Researcher: The target is SoxZ, a thiosulfate oxidation carrier complex protein from Alphaproteobacteria: MTTIRLSVPDTAERDEIIQIRAMIQHDMESGFRVGARGEFLPRDIITRFECFYNGDQVFAADFHPGVAANPFLEFHVRATDSGSFEFVWTDQHGEVWTDTASIQVS

The starting binder is a nanobody: QVQLQESGGGLVQPGGSLRLSCAASGFSISNTGLSWVRQAPGEGREWVSSISSSGSVSYYDDSVKGRFTIARDNVKNTLYLLMDSLKSDDTAVYYCTTFRYDRELGKVQAVWGQGTQVTVSS

The two are predicted to dock like this:
């Protein structure tokens, strides 16, 4: 079960630097663990996060098998125009979880 | 085979109402945020409204707040935009959009529908 948690300010002044926090609930199974019956647990990880602001990529991060469960990101963006943020997590299989938030800039 | 298809546009008088639909095929919308974007002739694209993946939070540009309502139906795999109190400034092609992994390109890309024309004539 996958849950996304976002923190994006509702409003900002033009050119204000805002803080964005983003988390996805995901086990981040490394592929190095052994199950109760001695079998290797298959790797299953998020490999990339991207944030788009009004269609432009403003942040990206790559994830590796050593990243812990429920990966959390905090980054800063310059608020320019009112609009939307899109948040995209991609796993090693090409599956995607996306979500959105908006900001009004004065 | 991944596709978004908008419908429900048309010609309407100022003050009128329309209901736009966006049917998704080839993927489930249940784990994605979704957006409406519009484009008037000769203009850039303008964000209109977005809805969270859970459907619990909806966002609107100030120019449409109070007049437009976004909704999703994950069972029908469809996004809606209910437009009330339409004005001439709302005339545009309306697109629904989300982000998906493109297996041919090996990267995340925006998916857009073909658009549906909304014309508000005085």
């Amino acid at each position: 079960m996958t849950t996304i948690r976002l923190s994006v300010p509702d409003t900002a002044e033009r050119d204000e630097i805002i803080q964005i926090r983003a988390m996805i609930q995901h086990d981040m199974e490394s592929g190095f663990r052994v199950g109760a019956r001695g079998e290797f647990l298959p790797r299953d990880i998020i490999t990339r996060f991207e944030c788009f602001y009004n269609g432009d990529q403003v942040f990206a991060a790559d994830f590796h098998p050593g990243v812990a469960a429920n990966p959390f990101l905090e980054f800063h963006v310059r608020a320019t125009d009112s609009g939307s943020f899109e948040f995209v997590w991609t796993d090693q299989h090409g599956e995607v979880w996306t979500d959105t938030a908006s900001i009004q800039v004065s | 085979q991944v596709q978004l298809q908008e419908s429900g546009g048309g010609l309407v008088q100022p003050g009128g109402s329309l209901r736009l639909s966006c049917a998704a095929s080839g993927f489930s919308i249940s784990n994605t945020g979704l957006s409406w974007v519009r484009q008037a002739p000769g203009e850039g694209r303008e964000w209109v409204s977005s809805i969270s993946s859970s459907g619990s939070v909806s966002y609107y540009d100030d120019s449409v707040k109070g007049r437009f309502t976004i909704a999703r139906d994950n069972v029908k795999n469809t996004l809606y935009l209910l437009m009330d109190s339409l004005k001439s400034d709302d005339t545009a092609v309306y697109y629904c959009t989300t982000f998906r992994y493109d297996r041919e390109l090996g990267k995340v890309q925006a998916v857009w529908g073909q658009g549906t024309q909304v014309t508000v004539s005085s």

Where does it sit?

Modeller: All structures and binding outcomes here are computed rather than measured. Numbering is sequential along each chain, not by an antibody scheme.

The site is mostly beta strands. In the binder's CDR1 loop, N31 and G33 pair backbone to backbone with target T98. In CDR2, S50, S53 and Y59 cover the target from D99 to S102. In CDR3, F99 and V108 meet around target V88, while Y101 rests on target T90 and G94. The framework also takes part, with W47 against target G83, S84 and S102, and Y60 and D62 at target Q104.

Researcher: Binder F99 lies against target F52, E86 and V88. True or false: F99N strengthens predicted binding.

Modeller: False; predicted binding gets much weaker. The mutant has no reliable pose, so its contacts are unknown. A small polar amide is probably a poor substitute for a ring covering a largely hydrophobic patch.

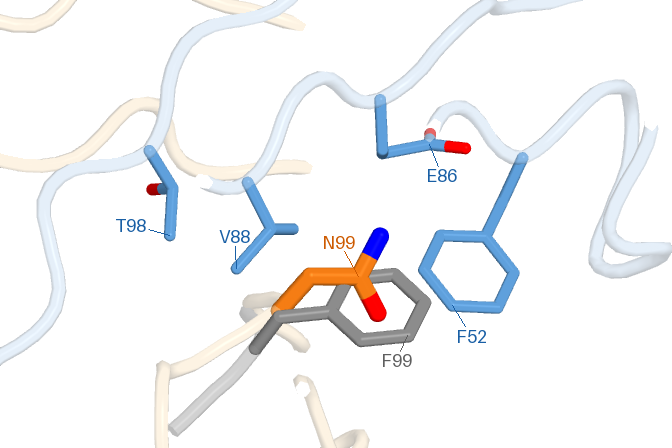
F99N, laid onto the earlier design's pose near target F52, E86 and V88, with the old side chain gray, the new one orange and target residues blue. Dashes in these pictures mark polar contacts in a single prediction; the discussion ignores those that don't recur across predictions.

Researcher: Binder V108 touches target V88. How does V108I compare in affinity with the incumbent, our best design so far?

Modeller: It is predicted to fall far short, and it cannot be placed on the target with confidence. Isoleucine adds just one carbon, which suggests there is little spare room here.

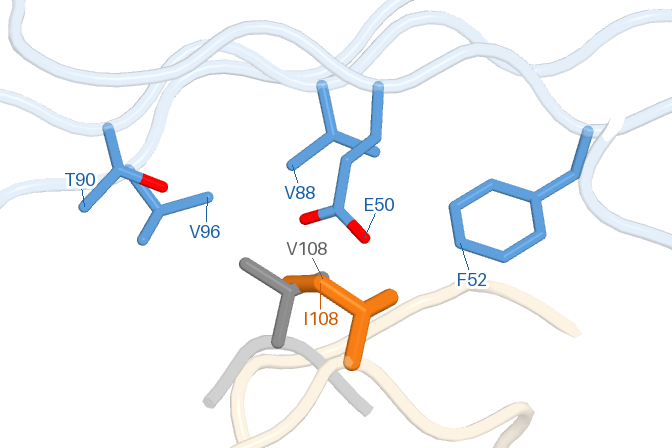
V108I beside target F52, V88 and T90.

Researcher: Binder S53 hydrogen bonds to target D99 through both backbone and side chain. Any binding benefit from S53F?

Modeller: No predicted benefit, no harm, so the incumbent stays. Phenylalanine keeps the backbone bond and leans on target I4 and D99. That packing may offset the lost hydroxyl bond.

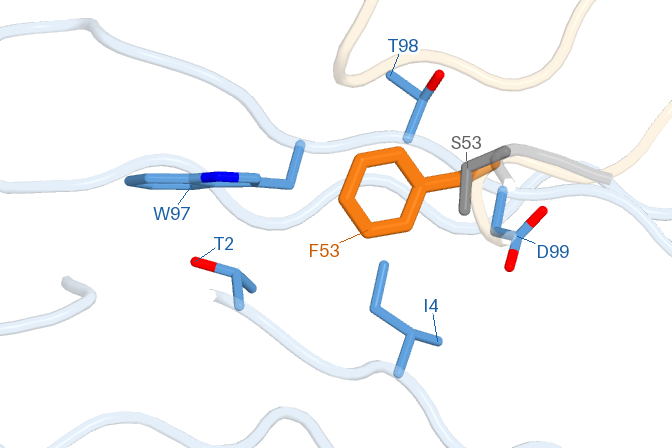
S53F beside target I4 and D99.

Researcher: Back to binder F99, over target F52, E86 and V88. True or false: F99V strengthens binding.

Modeller: False; modelled binding gets weaker. No dependable pose emerges to explain it. Valine is hydrophobic, but it may be too short to span what the ring covers.

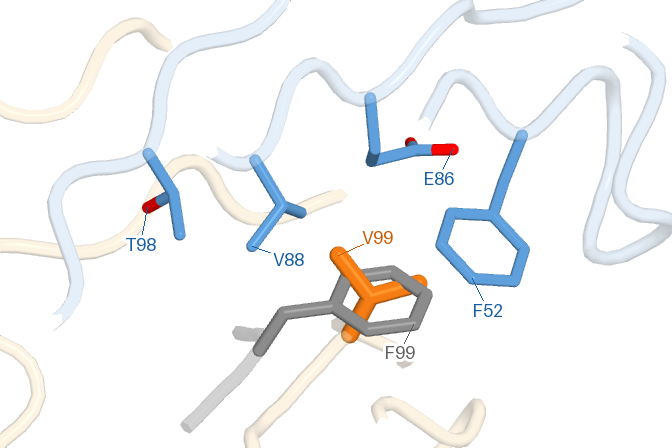
F99V near target F52, E86 and V88.

Researcher: Binder Y59 lies along target T100, A101 and S102. How does Y59W compare with the incumbent?

Modeller: Its predicted affinity falls far below the incumbent's, and its placement is uncertain. Tryptophan keeps the aromatic character, so its greater bulk or the missing hydroxyl may be the problem against these small residues.

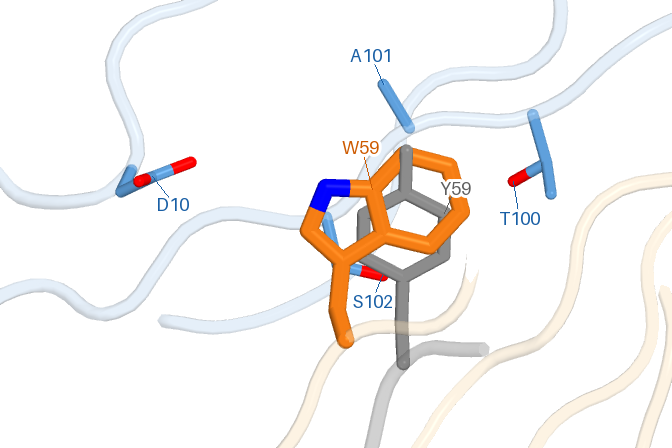
Y59W beside target T100, A101 and S102.

Researcher: Binder T32, in CDR1, contacts target T98. Any binding benefit from T32Y?

Modeller: Yes, a predicted benefit, and this mutant becomes the incumbent. Tyrosine keeps the contact with target T98 and extends to V96, while binder V108 gains contact with target F52. The broad ring probably helps by covering two side chains on the same face of the strand.

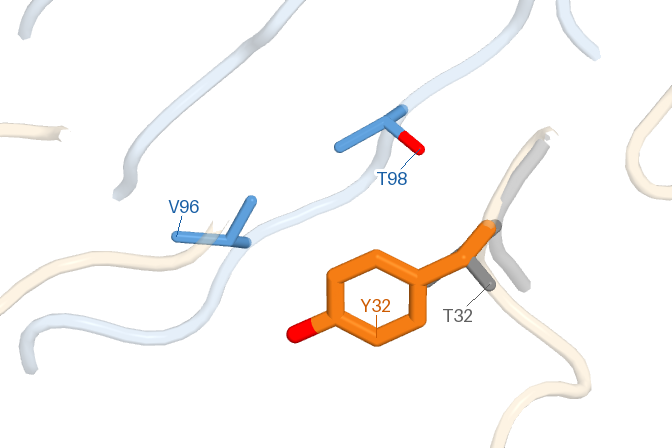
T32Y beside target V96 and T98.

Researcher: With Y32 in place, binder F99 still meets target F52, E86 and V88. True or false: F99I strengthens binding.

Modeller: False; binding is expected to be much weaker. There is no trustworthy pose, but the result suggests that a branched hydrophobic chain cannot stand in for the flat ring.

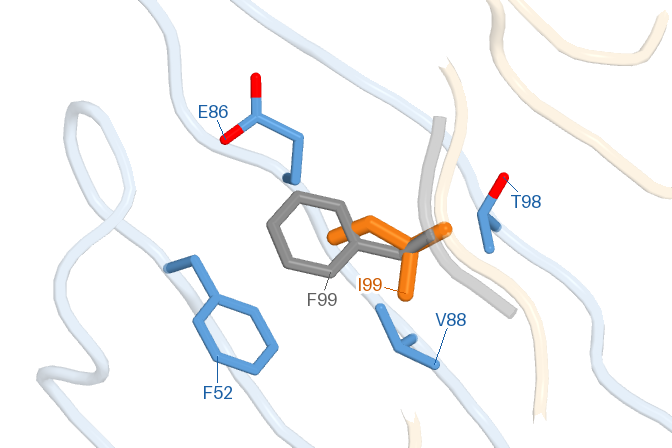
F99I near target F52, E86 and V88.

Researcher: In the incumbent, binder N31 touches target W97 and pairs with the backbone of T98. How does N31T compare?

Modeller: It falls short in predicted affinity. Threonine keeps both contacts and hydrogen bonds to the backbone of target V96, as asparagine does in the starting design. The contacts therefore don't explain the decline.

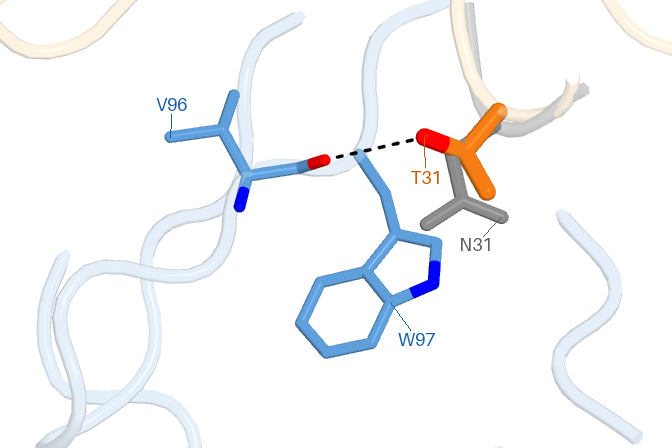
N31T beside target V96 and W97.

Researcher: Binder A110, in CDR3, has no consistent contact with the target. Any binding benefit from A110R?

Modeller: Yes, a large predicted benefit, so R110 joins Y32 in the incumbent. Arginine forms a salt bridge with target E86. Binder N31 also regains its bond to target V96, while binder Y60 loses its bond to target Q104 and binder V108 leaves target F52. The gain likely comes from a long, positive side chain reaching an acid that alanine cannot engage.

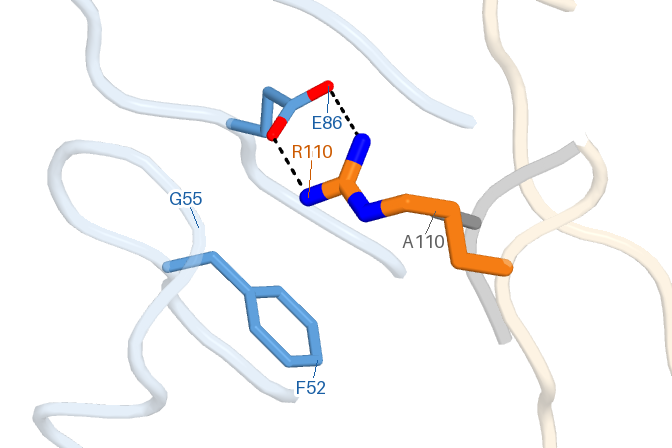
A110R near target F52, G55 and E86.

Researcher: Binder R110 now pairs with target E86. True or false: R110L strengthens binding.

Modeller: False; computed binding gets much weaker. Leucine makes no lasting target contact, although binder V108 returns to target F52. Both alanine and leucine trail arginine widely, which supports the salt bridge as the source of its advantage.

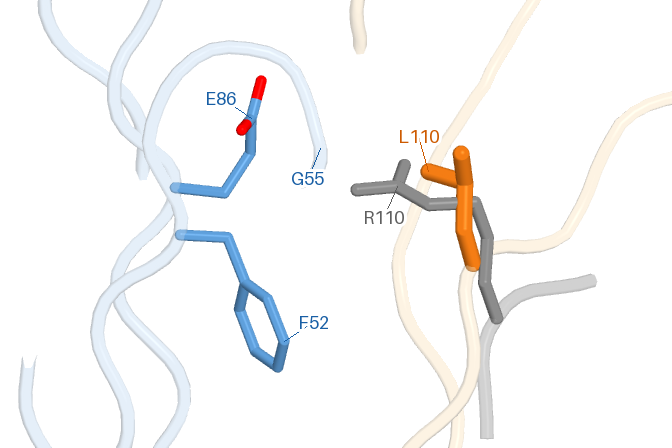
R110L near target F52, G55 and E86.

Researcher: On the incumbent carrying Y32 and R110, how does F99V compare? It replaces the ring over target F52, E86 and V88.

Modeller: It falls far short in predicted affinity. Of those three partners, valine keeps only V88, and binder N31 loses its bond to target V96. Binder Y101 picks up target V96 and binder V108 picks up target E50 and F52, but these contacts apparently cannot make up for the ring.

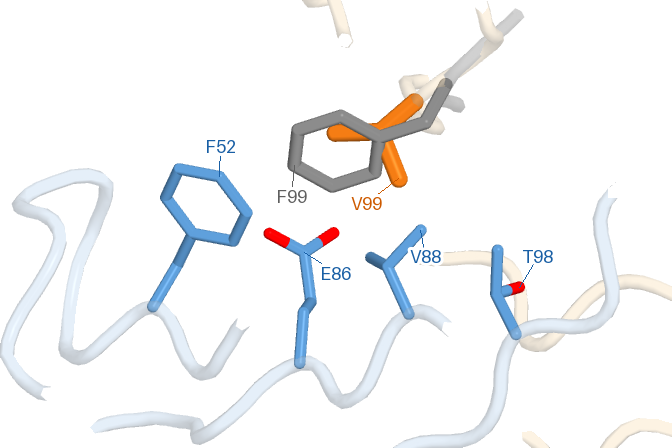
F99V with target F52, E86, V88 and T98.

Researcher: Binder Y32 covers target V96 and T98. Any binding benefit from Y32Q?

Modeller: Neither benefit nor harm is predicted, and Y32 stays. Glutamine hydrogen bonds to target T98 and the backbone of V96, while binder N31 gives up its own bond to that backbone. Polar contacts seem able to replace ring packing here at about equal value.

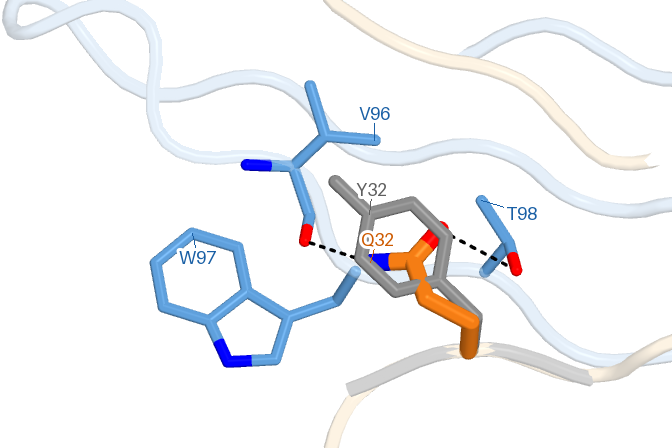
Y32Q beside target V96, W97 and T98.

Researcher: Take binder F99 again, against target F52, E86 and V88. True or false: F99I strengthens binding when R110 is present.

Modeller: False; predicted binding gets much weaker. Isoleucine touches the same three residues, and binder Y101 gains target V96. However, binder V108 loses target V88, and binder S50 loses a hydrogen bond to target T100. Touching the same partners need not mean fitting them equally well, and the ring's shape or aromaticity probably matters.

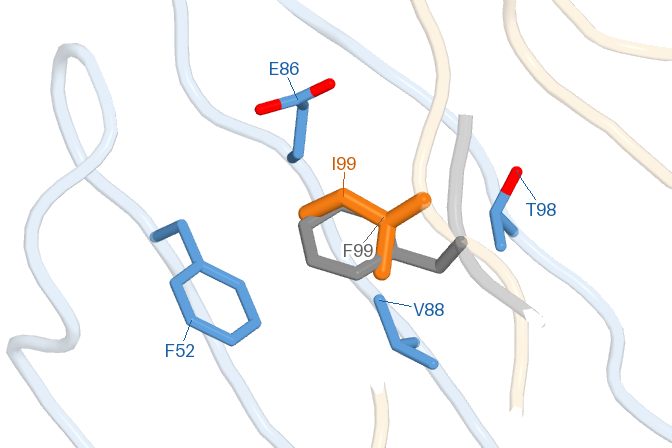
F99I with target F52, E86, V88 and T98.

Researcher: Binder G33 hydrogen bonds to target T98 through its backbone. How does G33S compare with the incumbent?

Modeller: It outperforms it in predicted affinity, and S33 is carried forward. Serine keeps the backbone bonds, adds hydrogen bonds to target T98 and the backbone of D99, and nestles against D99 and T100. Binder S50 loses its hydrogen bond to target T100. The small hydroxyl side chain likely reinforces the strand pairing enough to outweigh that loss.

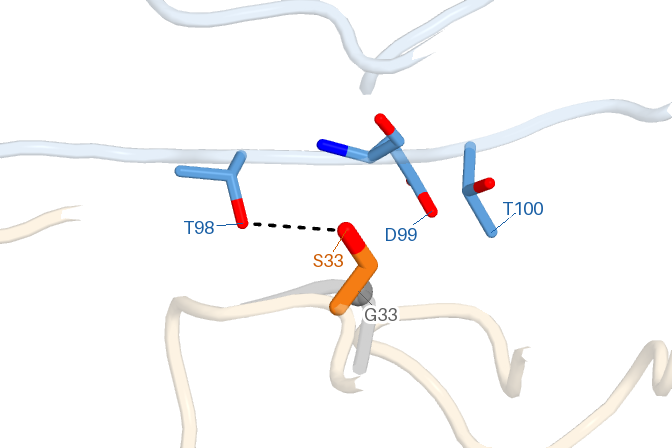
G33S beside target T98, D99 and T100.

Researcher: Binder N31 now bonds to the backbones of target V96 and T98 and rests on W97. Any binding benefit from N31V?

Modeller: None; it is a large predicted liability. Valine keeps the contacts with target W97 and T98, but its side chain cannot hydrogen bond to V96. Elsewhere, binder D62 gains target Q104 and binder Y101 gains target V96. A nonpolar group branching so close to the paired backbones may fit poorly.

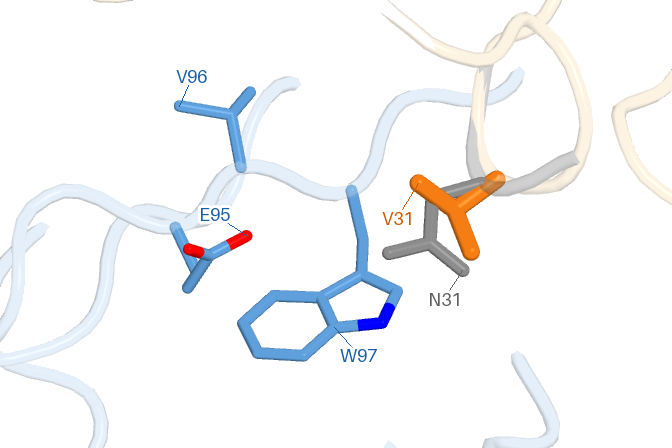
N31V beside target E95, V96 and W97.

Researcher: Starting from that same N31, in contact with target V96, W97 and T98, true or false: N31M strengthens binding.

Modeller: False; modelled binding gets weaker. Methionine also keeps target W97 and T98 while losing the bond to V96. Its flexible, unbranched chain may be why it costs less than valine.

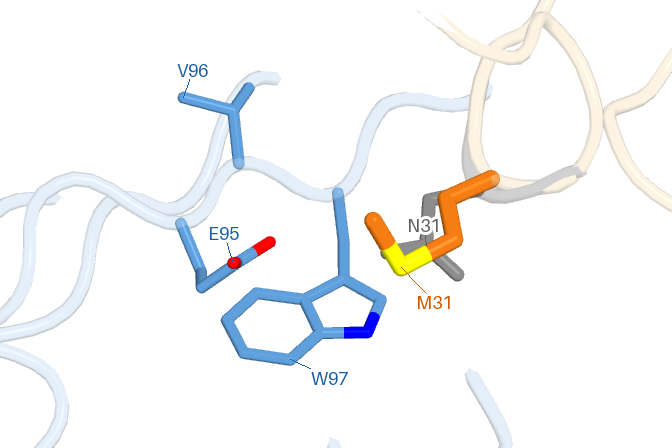
N31M beside target E95, V96 and W97.

Researcher: How does N31I compare with the incumbent, where the asparagine meets target V96, W97 and T98?

Modeller: Its computed affinity falls far short. Isoleucine has only a hydrogen bond from its backbone to target T98. Binder Y32 loses target V96, and binder S33 loses part of its bonding to target T98. New hydrogen bonds link binder Y59 to target T100, and binder Y60 and D62 to target Q104. The branched chain may be pushing CDR1 away from the strand.

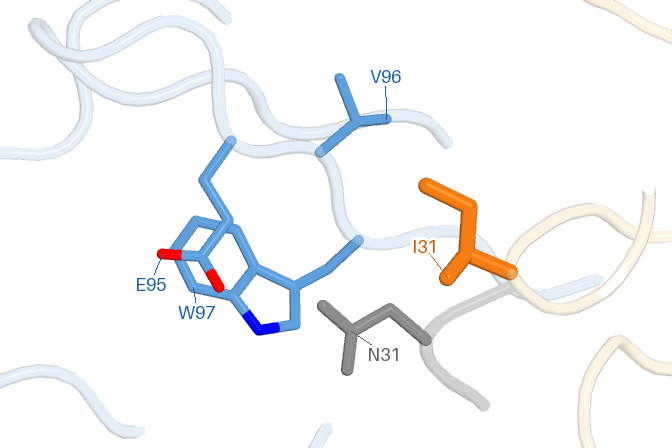
N31I beside target E95, V96 and W97.

Researcher: Which design is best overall?

Modeller: The one carrying T32Y+G33S+A110R, which has a confidently modelled interface and is predicted to bind far better than the start: QVQLQESGGGLVQPGGSLRLSCAASGFSISNYSLSWVRQAPGEGREWVSSISSSGSVSYYDDSVKGRFTIARDNVKNTLYLLMDSLKSDDTAVYYCTTFRYDRELGKVQRVWGQGTQVTVSS

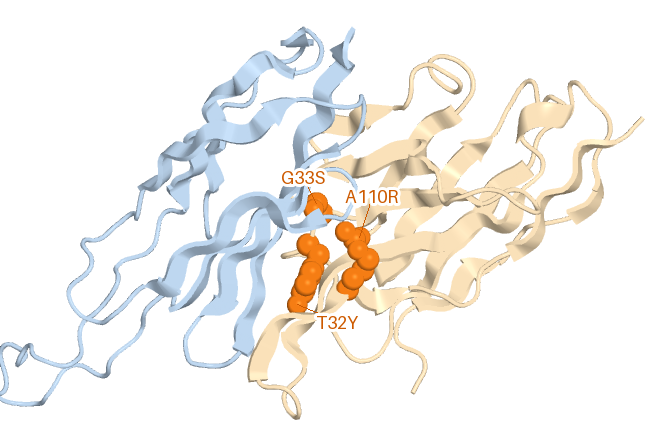
The whole final complex, with the target pale blue, the binder pale orange and the side chains of T32Y+G33S+A110R as orange spheres.

Researcher: What does this target want from a binder?

Modeller: The predictions favor a CDR1 that pairs with the target strand around T98 and supports that pairing with its side chains. Binder position 33 does better with serine than glycine. Position 32 suits a side chain that reaches both target V96 and T98, either tyrosine by packing or glutamine by hydrogen bonding. Position 31 prefers asparagine to threonine and methionine, and especially to the branched, nonpolar valine and isoleucine. Its bond to target V96 cannot be the whole reason, since threonine makes one too.

In CDR3, they favor phenylalanine at binder position 99, over target F52, E86 and V88, and arginine at 110 to pair with target E86. Asparagine, valine and isoleucine are all disfavored at 99, as is giving up the charge at 110.

They also favor keeping binder Y59 and V108, where the larger tryptophan and isoleucine, respectively, fare much worse in the starting design. Binder position 53 tolerates phenylalanine without gaining from it. Framework W47 stays in the interface, but no mutant tests its contribution.